Side-chain replacements in a minibinder against an AbiEi antitoxin

The target was a Micrococcaceae transcriptional regulator, the AbiEi antitoxin of a type IV toxin-antitoxin system, possibly a single domain of it.

Target sequence: MQSQKLDALLAEHWPSTLVASTPELAATGLGDRALTAGVRSGKLLRLRRGAYVRTVDWRRRKPWEREILRIQAHACSTSGQATYSHLSAARLHGCLDWEGGPQVHVTTPFSPAQASSGADVVAHGGPLNPEEITEVPAPWGGRVRVTSLERTVIDCARTLAFEAAVVIADQALRRGADPGILQHFPDSGRITRGARRLRQVLAAMDKRSESVGETRTRLLLHKLGIQEPVLQLEVETPIGTFRAETSEARCSVAGQQRNSGPGTCFCRREGFAMR

Starting binder, 65 residues: MIEALERLMANRTLENYDEYKESLVELFEAVAKDASPERREEMMRELIEHLRSQLPYLERQAEGE

The two are predicted to dock like this:
Amino acid sequence: MQSQKLDALLAEHWPSTLVASTPELAATGLGDRALTAGVRSGKLLRLRRGAYVRTVDWRRRKPWEREILRIQAHACSTSGQATYSHLSAARLHGCLDWEGGPQVHVTTPFSPAQASSGADVVAHGGPLNPEEITEVPAPWGGRVRVTSLERTVIDCARTLAFEAAVVIADQALRRGADPGILQHFPDSGRITRGARRLRQVLAAMDKRSESVGETRTRLLLHKLGIQEPVLQLEVETPIGTFRAETSEARCSVAGQQRNSGPGTCFCRREGFAMR
Amino acid sequence: MIEALERLMANRTLENYDEYKESLVELFEAVAKDASPERREEMMRELIEHLRSQLPYLERQAEGE
Repeated sequence: MQSQKLDALLAEHWPSTLVASTPELAATGLGDRALTAGVRSGKLLRLRRGAYVRTVDWRRRKPWEREILRIQAHACSTSGQATYSHLSAARLHGCLDWEGGPQVHVTTPFSPAQASSGADVVAHGGPLNPEEITEVPAPWGGRVRVTSLERTVIDCARTLAFEAAVVIADQALRRGADPGILQHFPDSGRITRGARRLRQVLAAMDKRSESVGETRTRLLLHKLGIQEPVLQLEVETPIGTFRAETSEARCSVAGQQRNSGPGTCFCRREGFAMR
Repeated sequence: MIEALERLMANRTLENYDEYKESLVELFEAVAKDASPERREEMMRELIEHLRSQLPYLERQAEGE
């Protein structure tokens, strides 16, 4: 099929959604020949069997938006009855992740009939209590079943690298995750693996970090021995000012703060450079 | 000192990466000056790993429209 004719065909017949299933495409007039030609020419990406996106639309998306499109591809090409979990639930709850992979995560109440063999899906087995399952508006429309904010933090803490898990936990707290439920979970009797990692994440999380970058910087400063609640300070820059009351609380070596620093305080500064 | 850096660093962008890196190096030098050789080496490894992962992340975040 000629390149210009294929472009025109895709533009004229593509459904009103970014990711479309094979049946949706067939219903608007894009059959197997057009889809095969689109993939071969690089005009379409097949995100998974039965789900496609136009390459131009994909390239316009931000990286975190592309990960949402992968979840949409799963939802539209399967029964629609999956419970999204772990990193996929975090993304559907609106959390940005650190170094998360492209795979879609689902949890079932029984062993997966087929484990992902390096495909686009990670299937997790294990019981979910009814209160740990919820529905959220899908970014592409409709609703999707996901683990609750609290269960999502717990699942991520037990399976992701420490920093990646704290990035999710901070955002979940800001989004209303109940810290009481989270803090009790390690002692609930429901943990078979990962309780130590979960306790570490729960001890390190802090809802006052307002971005992935703030969380990552907080964790680095903590590793360097600097007090944890530094992230709410306004830094002295050509465009900013200090917030003195928060600075005094963080400079306290006497331990009224969370124990994160060696008591070194660098409140003497010019410009944005730190000394 | 921590105060002076944190707000600027909260909005880490590709455009500000050199300033972010320089600020963290200065912070490291101030904090590490009295540390044992073993502790200083550990702190340097943490700083290097953090910075090595930060730049590719910022470059990736700049993708798309």

The site centered on the target helix spanning V212 to L224, with its adjoining loops, a strand region around V235 and F242, and a patch including P63, W64 and W98. All structures and binding outcomes described here were computed, not measured.

Replacing E with I at position 6 and A with G at position 10, both in the binder's first helix, was favored by the calculation. E6 had lacked a steady contact, whereas I6 lay against the target's E214 and R218, and G10 grazed the start of that target helix. Removing an acid near E214 and a methyl group at a close approach may both have eased the fit. This variant became the working design.

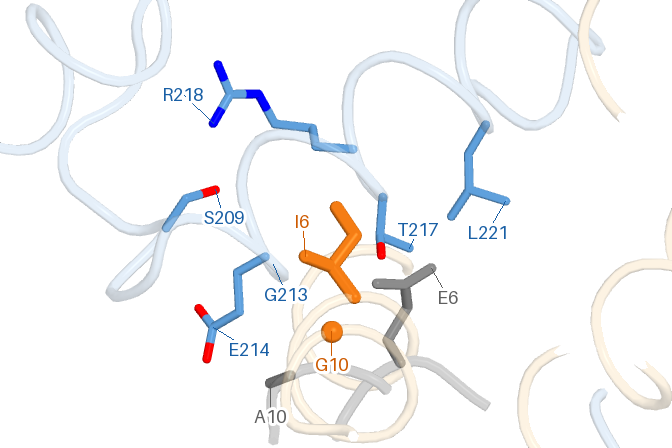
E to I at position 6 and A to G at position 10 near target G213, E214, T217 and R218, with old side chains gray, new ones orange and target residues blue. Throughout, dashed lines are the polar contacts of just the one model drawn; the description keeps to bonds found in a majority of the models.

Y to I at position 57 with E to A at position 63 was strongly disfavored. In the third helix, I57 kept the tyrosine's contact with target W98 but traded V212 for R216. In the tail, A63 gave up the glutamate's contacts with target K62 and P63 and its salt bridge to R66, plausibly loosening that end.

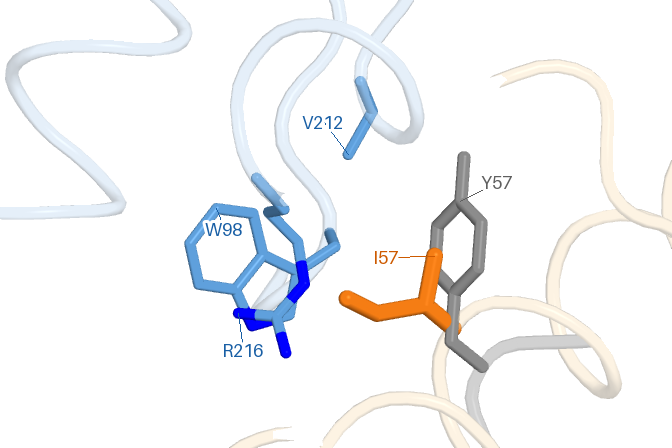
Y to I at position 57, with target W98, V212 and R216.

Y to Q at position 20 and H to E at position 50 left predicted affinity about the same. The second helix lost its hydrogen bond from Y20 to target T217, while E50 retained the histidine's packing on target R216 and L220 and added a salt bridge to R216. The effects may have offset each other, and neither replacement was kept.

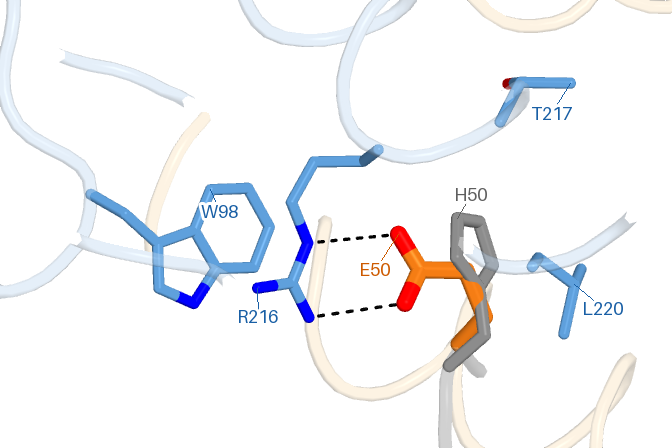
H to E at position 50, with target R216 and L220.

V to W at position 31, paired with G to E at position 64, was expected to reduce affinity. The tryptophan reached beyond target I226 to L221 and L231, but the binder shifted and its Y20 and L24 lost hold of the central target helix, perhaps displaced by the added bulk. E64 only brushed target K62.

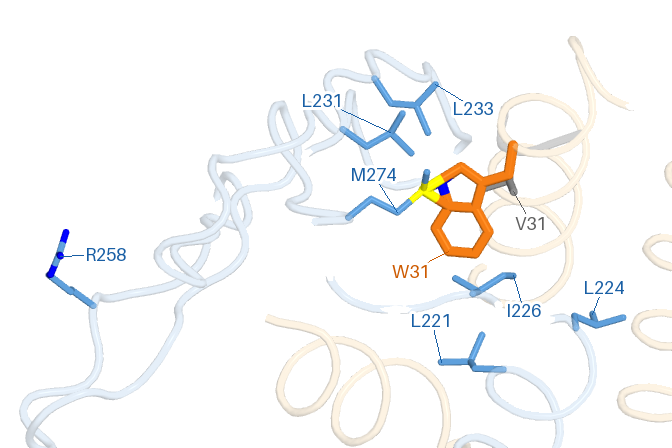
V to W at position 31, with target L221, I226 and L231.

The calculation strongly disfavored E to D at position 42 with A to G at position 62. Neither acid contacted the target steadily, and A62 had merely grazed target K62, so these contacts do not explain the result. Glycine and aspartate both tend to weaken helices, which may have mattered in the third helix.

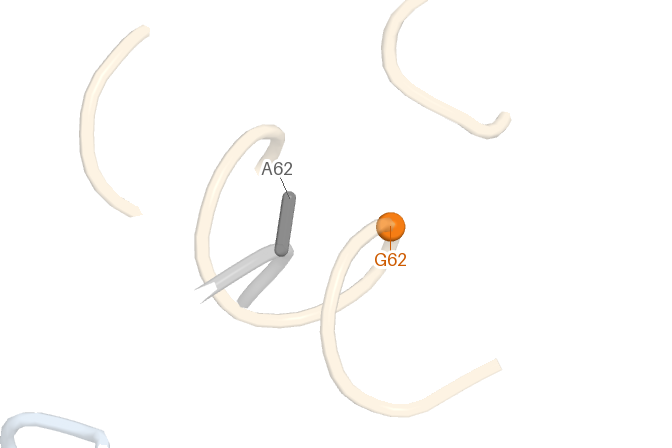
A to G at position 62, with no target residue close enough to be drawn.

E to R at position 46 and E to D at position 63 together brought a large predicted loss of affinity. R46 still rested on target K223, without the salt bridge. D63 preserved the charge but none of the contacts with target K62, P63 and R66, suggesting that the glutamate's reach mattered.

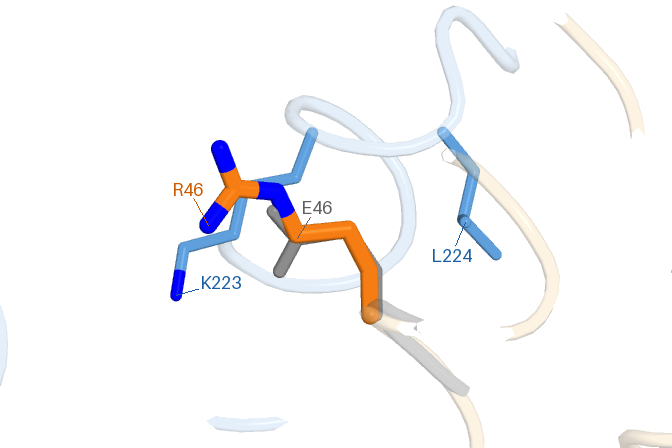
E to R at position 46, with target K223 and L224.

The calculation was essentially indifferent to I to E at position 6 with R to K at position 7. E6 packed where isoleucine had and hydrogen-bonded to target S209, but put like charge beside E214. K7 kept the arginine's salt bridge to target E210 and lost the one to E214. Isoleucine thus seemed dispensable in this setting, though the working design stayed unchanged.

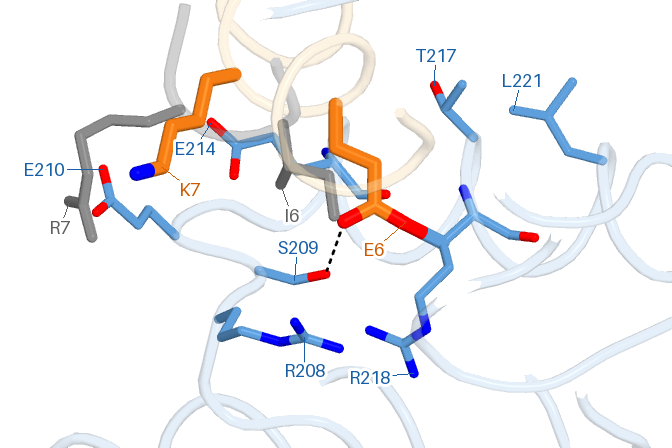
I to E at position 6 and R to K at position 7, with target S209, E210, E214 and R218.

L to W at position 8, combined with A to Y at position 62, was expected to reduce affinity sharply. L8 had lain against target F242, whereas W8 met I239, and the binder's L5 and M9 lost their contacts with F242 and I239, respectively. The large ring may have disturbed this hydrophobic cluster. Y62 found no steady partner.

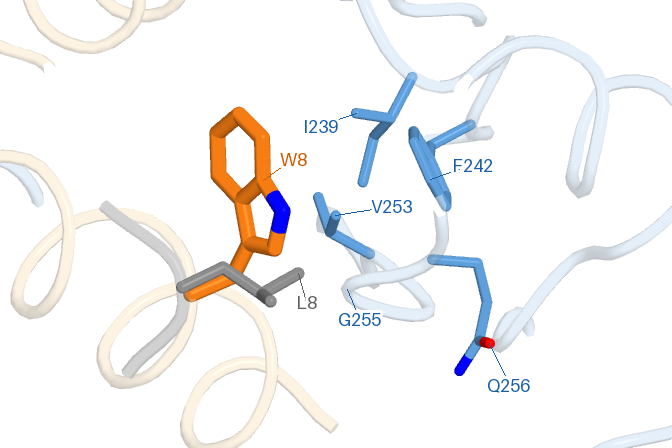
L to W at position 8, with target I239 and F242.

R to K at position 7 with Q to H at position 54 was expected to enhance affinity. K7 held the salt bridges to target E210 and E214 and added a hydrogen bond to the R208 backbone. H54 preserved the glutamine's hydrogen bond to target R216 and also packed against it, as a flat ring can against arginine. Either could have contributed, and both entered the working design.

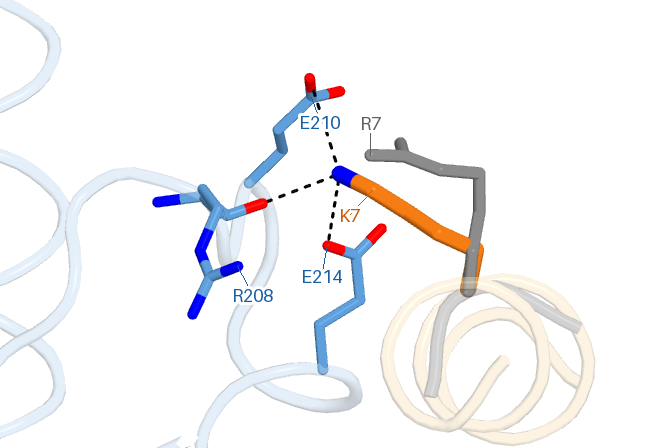
R to K at position 7, with target R208, E210 and E214.

R to Y at position 60 and Q to M at position 61 were jointly disfavored. The new side chains met the same target residues as the old, P63 and W64 respectively, so the local contacts gave no explanation. The binder shifted, however, and its first helix lost packing on target I226, I239 and F242.

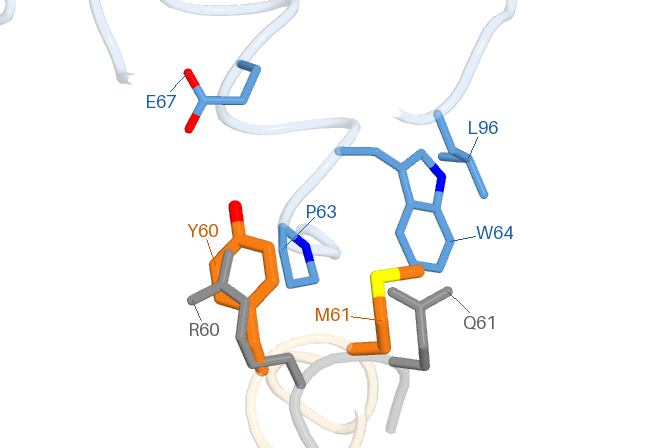
R to Y at position 60 and Q to M at position 61, with target P63 and W64.

Pairing L to I at position 5 with Q to M at position 61 made little difference to predicted affinity. I5 lost the leucine's packing on target L221 and F242, while M61 stayed against W64. New hydrogen bonds from the binder's backbone to target S211 may have compensated. Methionine appeared tolerable, casting suspicion on the earlier Y60, but the pair was not adopted.

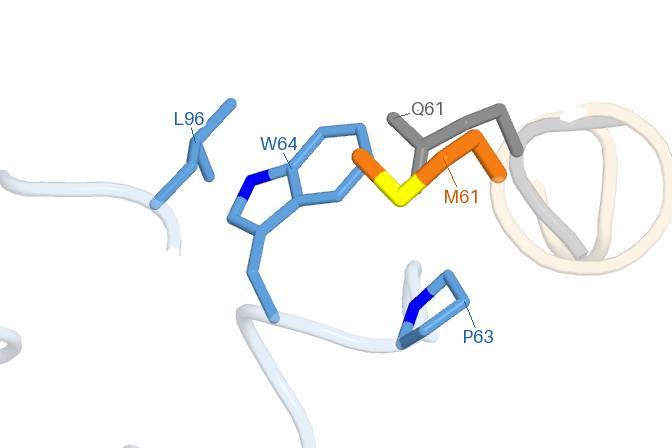
Q to M at position 61, with target P63, W64 and L96.

With L to I at position 5 and E to Q at position 65, the calculation disfavored the variant. I5 retained target F242 and exchanged L221 for L231. Q65 lost the glutamate's packing and backbone hydrogen bond with target R60, only skimming R59. Since I5 had been tolerated before, the detached tail was the likelier cause.

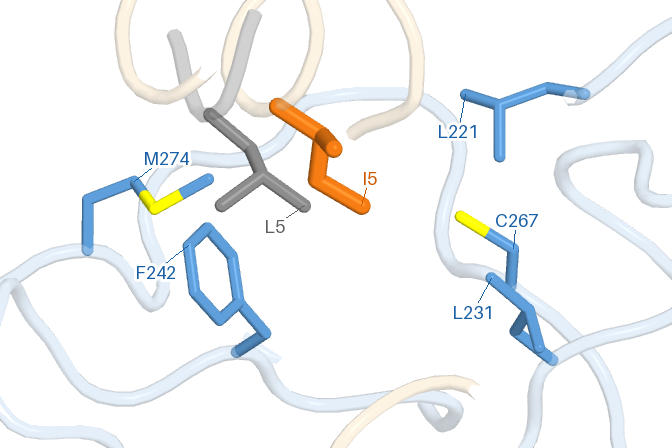
L to I at position 5, with target L221, L231 and F242.

E to L at position 26 together with Q to W at position 61 was heavily disfavored. Position 26 remained peripheral, near target E236 and T237. W61 added target L96 to the existing W64 contact, but the binder moved and its L5 and M9 came off target L221 and I239. The larger ring may have been hard to accommodate.

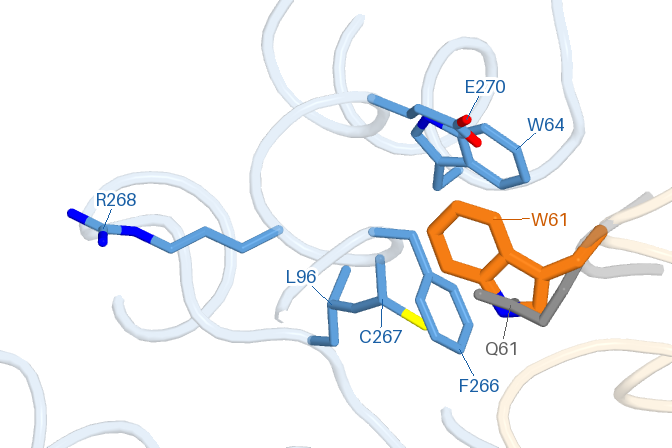
Q to W at position 61, with target W64 and L96.

Predicted affinity was roughly unchanged by E to D at position 3 and E to K at position 46. D3 formed a salt bridge with target R208, where E3 had packed, and no longer crowded the acidic E214. K46 touched target K223 but forfeited the salt bridge. That bridge seemed expendable, pointing toward D63 in the earlier loss with R46. Neither replacement was carried forward.

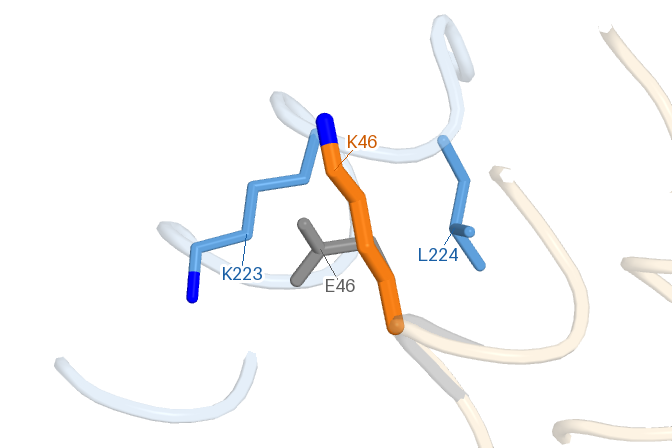
E to K at position 46, with target K223 and L224.

G to S at position 10 with Y to I at position 57 was expected to lower affinity. S10 pressed on target G213 and E214 and hydrogen-bonded to T217, where glycine had hardly touched. I57 kept target W98 and V212 and added R216. Despite these gains, the first helix lost contacts elsewhere, so crowding at position 10 or the missing aromatic ring could have been responsible.

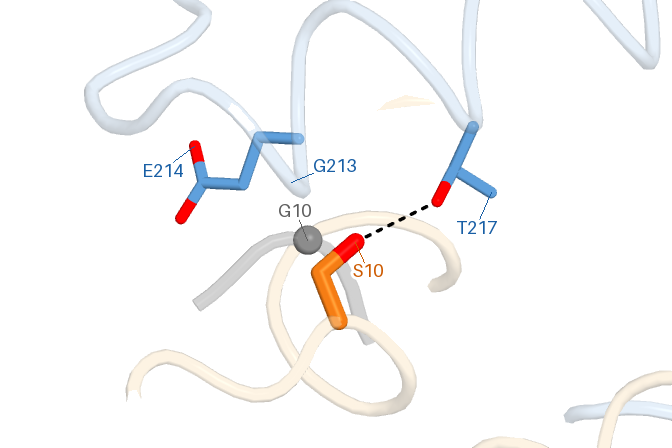
G to S at position 10, with target G213, E214 and T217.

The best design carried I6, K7, G10 and H54. It was strongly favored over the starting binder, and its modelled interface was confident.

Final sequence: MIEALIKLMGNRTLENYDEYKESLVELFEAVAKDASPERREEMMRELIEHLRSHLPYLERQAEGE

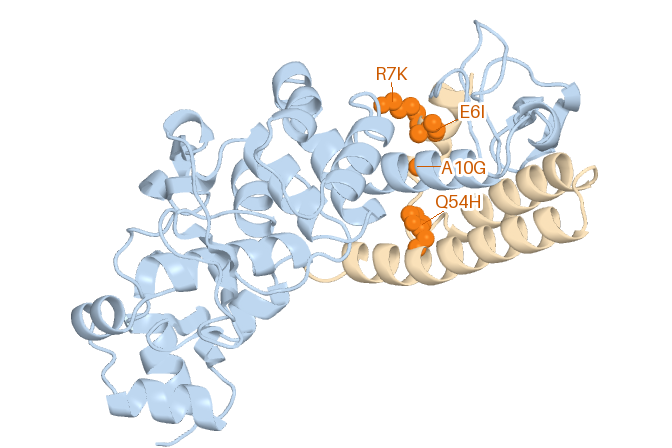
The final complex, with the target pale blue, the binder pale orange and side chains that differ from the start as orange spheres.

Although replacements were only tested in pairs, the predictions favored a first helix fitted closely to the target, with glycine at binder position 10, lysine at 7 facing target E210 and E214, and moderately sized aliphatic side chains at 2, 5, 8 and 9 covering target L221, I226, I239 and F242. Along the third helix, they favored a hydrogen-bonding ring at 54 beside target R216 and tyrosine at 57 against W98. In the tail, they favored glutamates at 63 and 65, reaching target R66 and R60. Positions 3, 6, 20, 46 and 50 appeared more permissive. The calculation disfavored variants with tryptophan at 8, 31 or 61, tyrosine at 60, or glycine or tyrosine at 62. Extra local contacts often accompanied losses elsewhere, so the predictions favored preserving the fit of the whole binder over enlarging one side chain.